Interviewer: What is the target?

Designer: A plasmid stabilization system protein from Candidatus Jettenia, or possibly one domain of it. The binder is a nanobody.

Interviewer: The target sequence is: MAWTIAFKKDVFKFLDKQDAKVQERIKESLRTLLACLNKGTMPQSEIDIKRLKGKRKGFMRMRIGKIRLLFKIETSLQKVTIYAINGFVAQSRINI

The starting nanobody is: EVQLVESGGGLVQAGGSLRLSCVASGINFRRYGMAWYRQPPGNERDWVATIGGGKTQYADSVKGRFTVSRDNAKNTLYLQMNSLEPEDTATYYCWDQLTFIWGQGTLVTVSS

Predicted complex (target, then binder):
Amino acid sequence: MAWTIAFKKDVFKFLDKQDAKVQERIKESLRTLLACLNKGTMPQSEIDIKRLKGKRKGFMRMRIGKIRLLFKIETSLQKVTIYAINGFVAQSRINI
Amino acid sequence: EVQLVESGGGLVQAGGSLRLSCVASGINFRRYGMAWYRQPPGNERDWVATIGGGKTQYADSVKGRFTVSRDNAKNTLYLQMNSLEPEDTATYYCWDQLTFIWGQGTLVTVSS
């Protein structure tokens, strides 16, 4: 497996507060993302992912139920960095 | 079943060196990335270094001073820490990317 993942420190506050079912859903979604990236693809039907625009250009958002993850993919480094996780945000946008 | 056990922490003076070890059991060590994180007193865990896919990556604050490596035959992850500074004082944890399992941590204290 060539792709790696790192978490910014604020993310662990959120993860540690979630119950086991929510934590496992987040972990499984991230494993799916990495599996796709290791095959040289992006998840299309498996995970709800969008590129962000404007002030957040270069960031991506992953939706897992009501949970949203803000992250970046650095293809040259084969690295995914998780910048934030919010338990609830406005329907059409991530406000982290 | 899956276990990560860190060791090698201790008290060291600024400018000194330490080598941390993380012994893994119950996982396929070669297949997935592993990382070191650290938790300074009163703060959250922060990413330090990652090894996986034949590459290493470092937080800016430790580049040039820390080296992550692993020995697949011994299922052991290492962190070589040189030129230690008081701000490196933290509990150091190893982390497995596949399982999201943490070790118990090993305390590093750097005195000025």

Where do they meet?

Designer: Along the target's N-terminal segment, including the strand from T4 to F7, plus neighbouring helices and the stretch from L77 to K79. Numbering is sequential along each chain, without an antibody scheme. All structures and binding effects here come from prediction, not laboratory measurement.

Interviewer: What happens with G52→I, where a CDR2 glycine grazes target T4?

Designer: It ranks far below the starting design, which remains the template, the best design so far. No reliable complex is predicted, perhaps because the branched side chain lacks room.

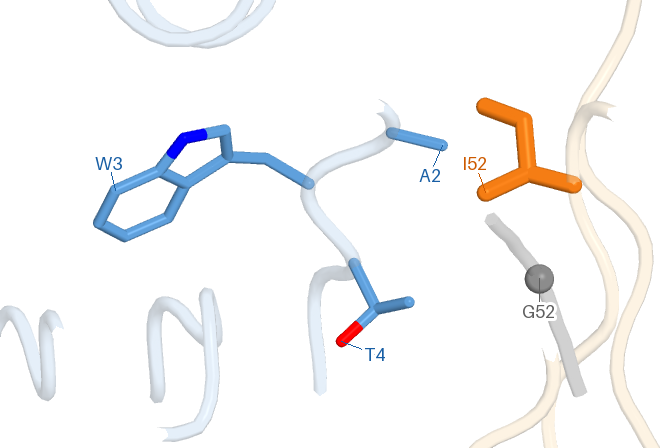
G52→I near target A2, W3 and T4, with the old side chain gray, the new one orange and target residues blue. The close-ups each come from a single predicted structure, whose polar contacts are dashed; only those that persist from model to model count as bonds in the text.

Interviewer: And G52→R, at that same glycine?

Designer: This is predicted to be severely damaging, again without a trustworthy pose. Arginine is flexible, but probably too large to sit so close to the target's strand.

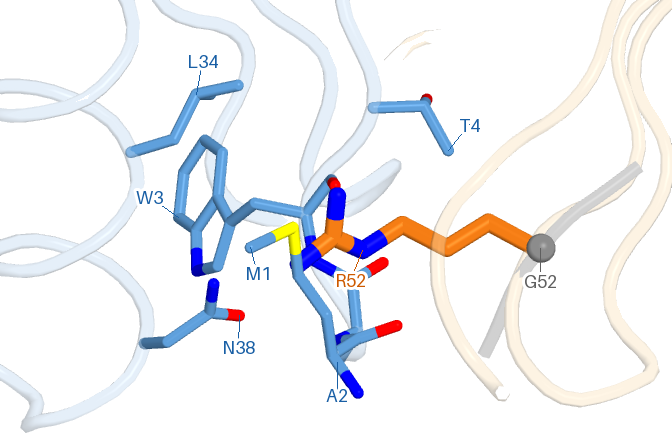
G52→R overlaid on the template's pose, near target A2, W3 and T4.

Interviewer: In CDR3, F100 rests against target F7, K27 and L30. How does F100→T fare?

Designer: It ranks far lower, with no dependable binding mode. A small polar side chain likely cannot cover the greasy surface that the ring occupies.

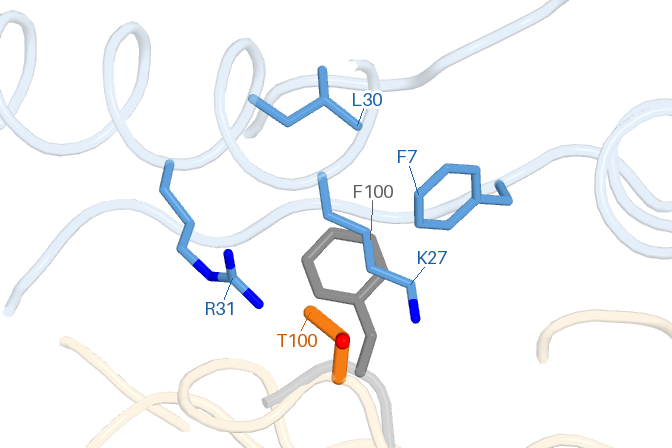
F100→T overlaid on the template's pose, with target F7, K27, L30 and R31.

Interviewer: What about G52→A, adding a methyl beside target T4?

Designer: It is expected to be a much stronger binder and becomes the template. A52 brushes target A2 and T4, binder Y37 gains packing against target F7, and the backbone of binder T99 hydrogen-bonds to target R31. The methyl may fit where larger groups cannot, though its light contacts hardly explain so large a gain.

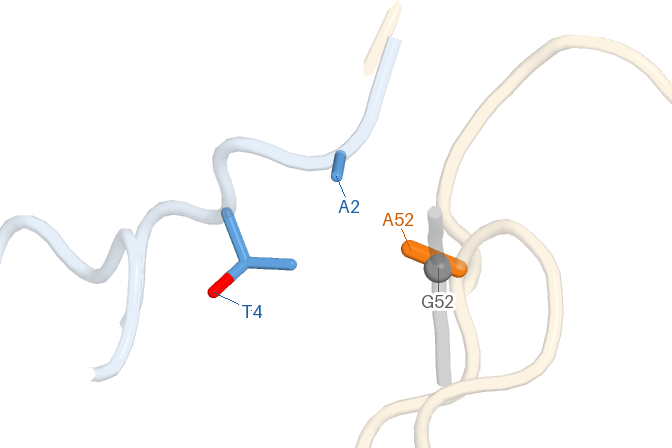
G52→A beside target A2 and T4.

Interviewer: The next trial is T50→Q/L98→Q. In CDR2, T50 lies against target T4; in CDR3, L98's backbone hydrogen-bonds to target R31.

Designer: The pair ranks about level, so the template stays. Q98 keeps the backbone bond. Q50 gains a hydrogen bond to target T4 while binder Q57 loses its own, which may amount to an even trade.

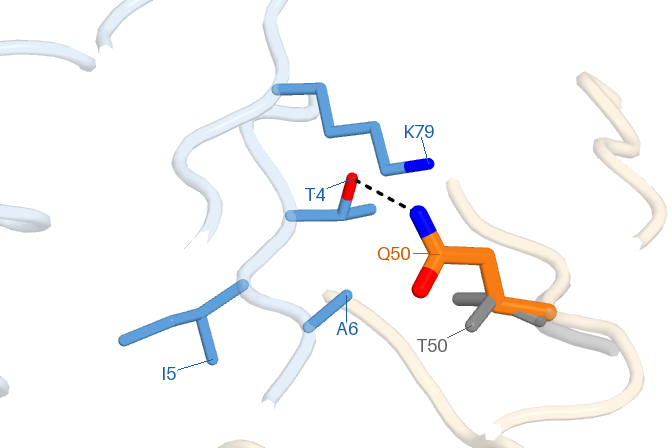
T50→Q with target T4, I5, A6 and K79.

Interviewer: And T50→N, replacing that threonine against target T4 with a shorter amide?

Designer: That is predicted to be advantageous and is carried forward. N50 still touches T4 and adds a hydrogen bond to the backbone of target I5, while binder A52 settles against target A2. Asparagine seems the right length to meet the strand's backbone.

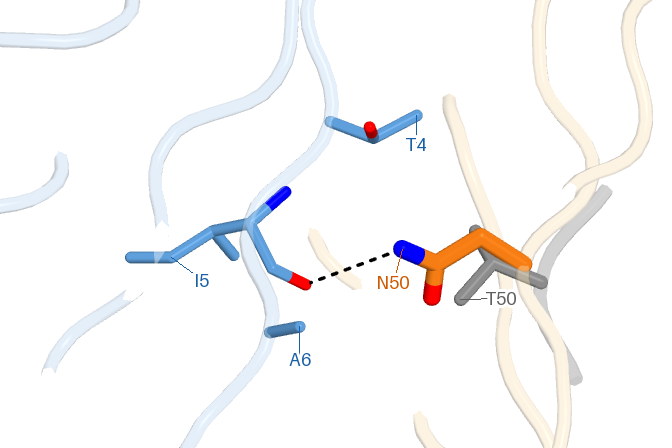
T50→N with target T4, I5 and A6.

Interviewer: Q57 in CDR2 hydrogen-bonds to target T4 and the L77 backbone, and leans on K79. What does Q57→N do?

Designer: It ranks lower and is dropped, although N57 keeps all three interactions. Elsewhere, binder Y37 and R45 lose packing against target F7 and F12, while N50 gains a bond to target T4 and F100 reaches target L15. The shorter side chain may shift the whole nanobody, but the contacts give no clear explanation.

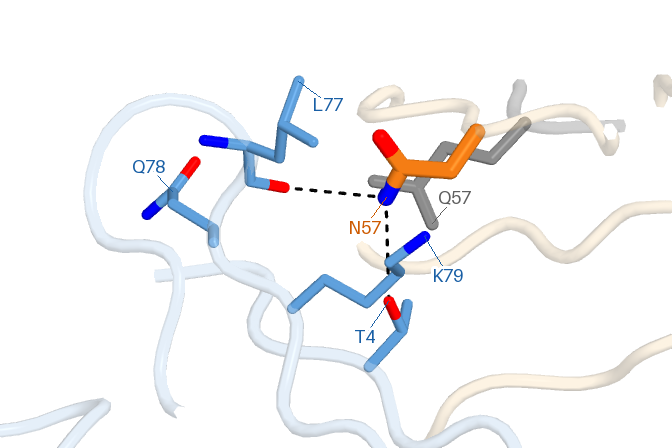
Q57→N with target T4, L77, Q78 and K79.

Interviewer: Suppose the two positions change together, as N50→T/Q57→N? Both currently touch target T4, and they bond to the backbones of target I5 and L77 respectively.

Designer: A much weaker binder is expected. T50 lacks the I5 bond, N57 keeps only its L77 bond, and binder K55 loses a bond to target L77. The drop exceeds that of Q57→N alone, supporting the value of N50.

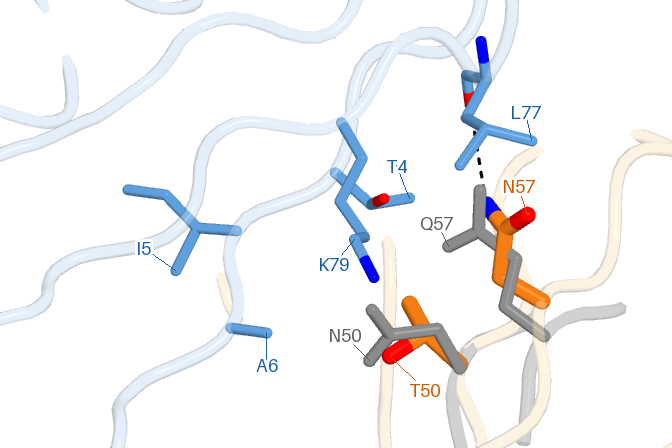
N50→T/Q57→N with target T4, I5, A6, L77 and K79.

Interviewer: F100 now contacts target F7, K27, L30 and R31. How about F100→W?

Designer: It is predicted to be tolerated, with no clear gain, so phenylalanine stays. W100 reaches target L15 in place of R31, while binder E44 and R45 lose contact with target K9 and F12. E44 also moves away from the like charge of target D16. These changes may cancel out.

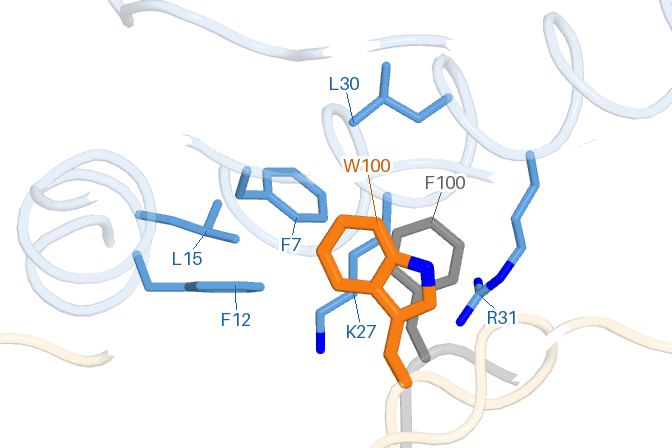
F100→W with target F7, F12, L15, K27, L30 and R31.

Interviewer: And F100→V, against the same target patch?

Designer: Valine ranks far lower and yields no credible pose. Being hydrophobic is apparently insufficient; the patch seems to need the reach and broad face of a ring.

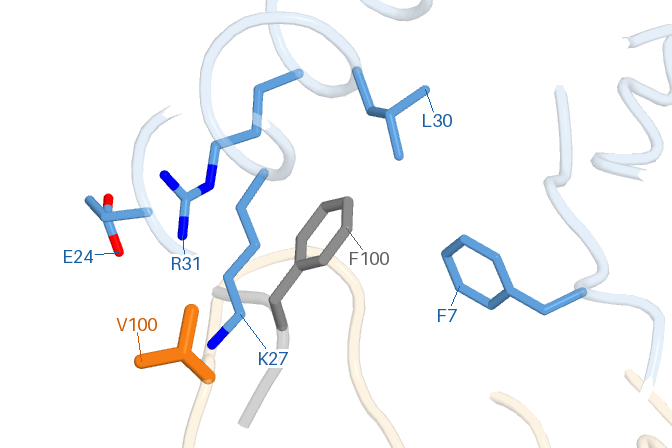
F100→V overlaid on the template's pose, near target F7, K27, L30 and R31.

Interviewer: Q97 in CDR3 hydrogen-bonds to the backbone of target W3 and I5, and nestles against T4, I5 and L34. What comes of Q97→Y?

Designer: The substitution is predicted to be highly damaging, leaving the binding mode uncertain. Glutamine's amide can both donate and accept hydrogen bonds along a strand edge, and a bulky tyrosine probably cannot reproduce that geometry.

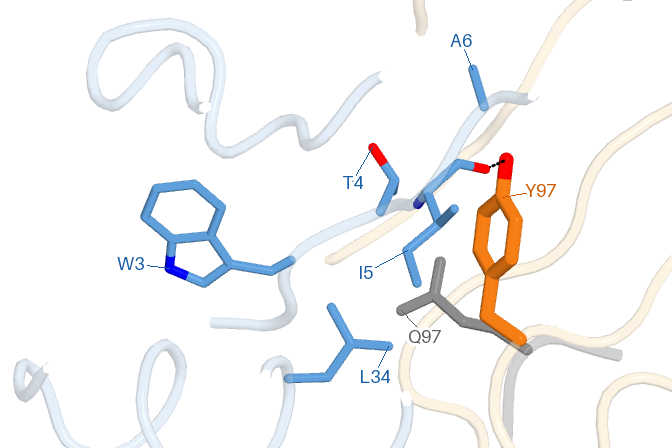
Q97→Y with target W3, T4, I5, A6 and L34.

Interviewer: Nearby, T99 bonds through its backbone to target R31. What about T99→R?

Designer: It ranks far below the template. The bond disappears, and R99 only skims target R31. Repulsion between the two positive charges is a plausible cause, and a new bond from binder N50 to target T4 does not compensate.

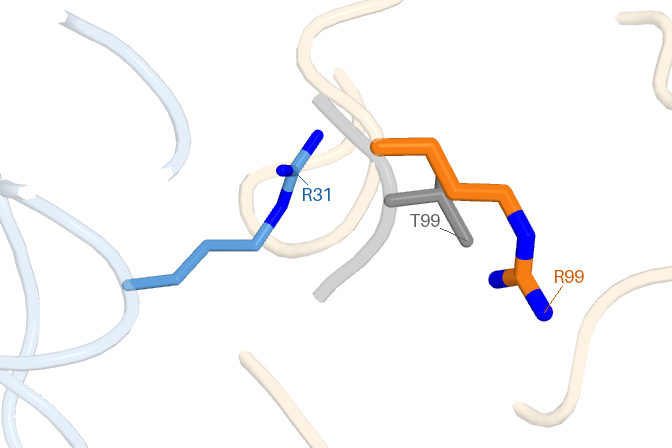
T99→R beside target R31.

Interviewer: Now K55→N/F100→W. In CDR2, K55 hydrogen-bonds to target Q78 and the backbones of A2 and L77, while F100 covers target F7, K27, L30 and R31.

Designer: Together they rank higher and form the new template. N55 keeps both backbone bonds but loses Q78, and W100 again swaps R31 for L15, with the same changes at binder E44 and R45. Binder N50 gains a bond to target T4, and W95 gains contact with target F12. Since F100→W alone is neutral, the benefit likely comes from N55 or from the pairing.

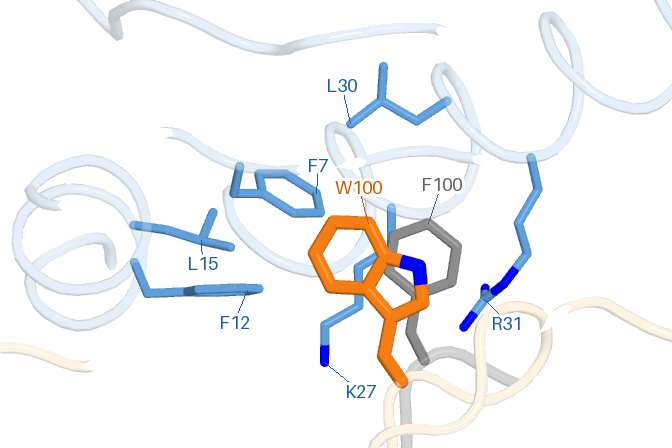
F100→W with target F7, F12, L15, K27, L30 and R31.

Interviewer: With N55 bridging the backbones of target A2 and L77, how does N55→Q compare?

Designer: It is expected to be a weaker binder, so asparagine stays. Q55 gives up both bonds, instead touching and hydrogen-bonding to target Q78. The extra methylene probably puts the amide out of position for bridging.

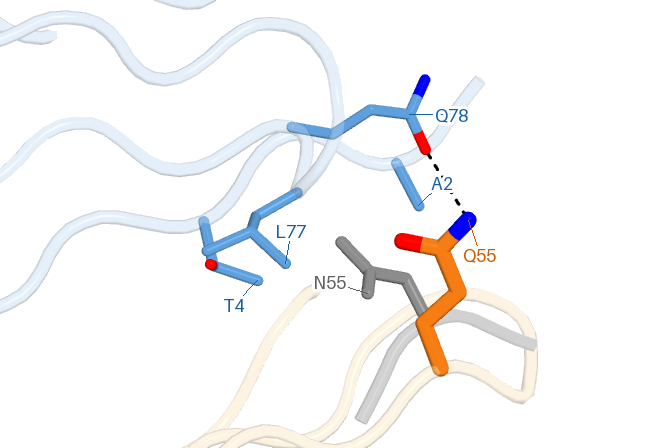
N55→Q with target A2, T4, L77 and Q78.

Interviewer: What of L98→E, where the binder's backbone bonds to target R31?

Designer: The ranking is essentially unchanged, and leucine is retained. E98 keeps the backbone bond, but no salt bridge to R31 appears. As with glutamine here, the side chain seems to matter little.

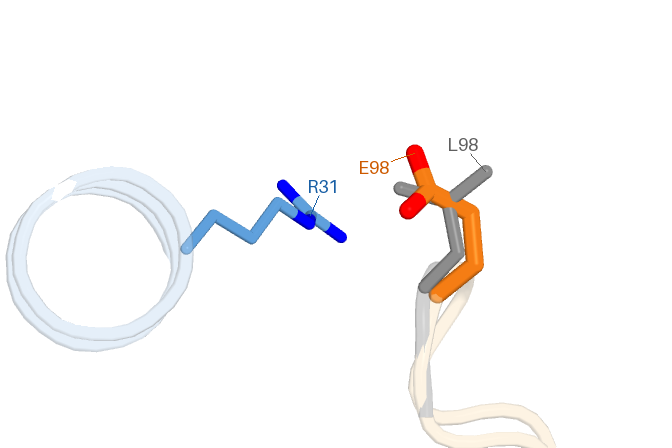
L98→E beside target R31.

Interviewer: And A52→G, removing the methyl that rests on target A2?

Designer: It is predicted to be tolerated, ranking about the same, and the template keeps alanine. G52 only grazes target A2 and T4, and binder N55 loses its bond to A2. Alanine's large earlier advantage therefore seems to depend on context; the substitutions adopted since may hold the interface without it.

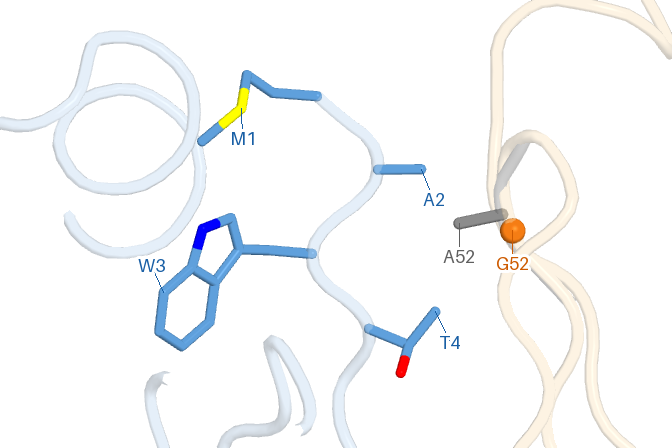
A52→G with target M1, A2, W3 and T4.

Interviewer: Which design is best overall?

Designer: The one carrying T50→N/G52→A/K55→N/F100→W, which ranks far above the start and has a confidently predicted interface: EVQLVESGGGLVQAGGSLRLSCVASGINFRRYGMAWYRQPPGNERDWVANIAGGNTQYADSVKGRFTVSRDNAKNTLYLQMNSLEPEDTATYYCWDQLTWIWGQGTLVTVSS

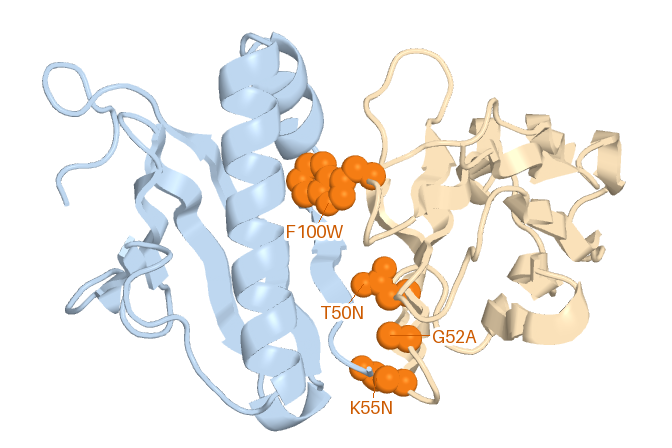
The final complex, with the target pale blue, the binder pale orange and side chains differing from the start as orange spheres.

Interviewer: So what does this target want from a binder?

Designer: The predictions favor amides of the right length along its N-terminal strand and around L77: binder N50, N55, Q57 and Q97, each bonding to target backbone. They also favor an aromatic ring, phenylalanine or tryptophan, at binder position 100, against target F7, K27 and L30. Binder Y37, W47, W95 and W102 supply further aromatic packing, though no trial varies them.

Binder position 52 should stay small, with alanine the safer choice, while 98 accepts varied side chains. The changes to avoid are bulk at 52, threonine or valine at 100, tyrosine at 97, arginine at 99 beside target R31, and lengthening N55 or shortening Q57.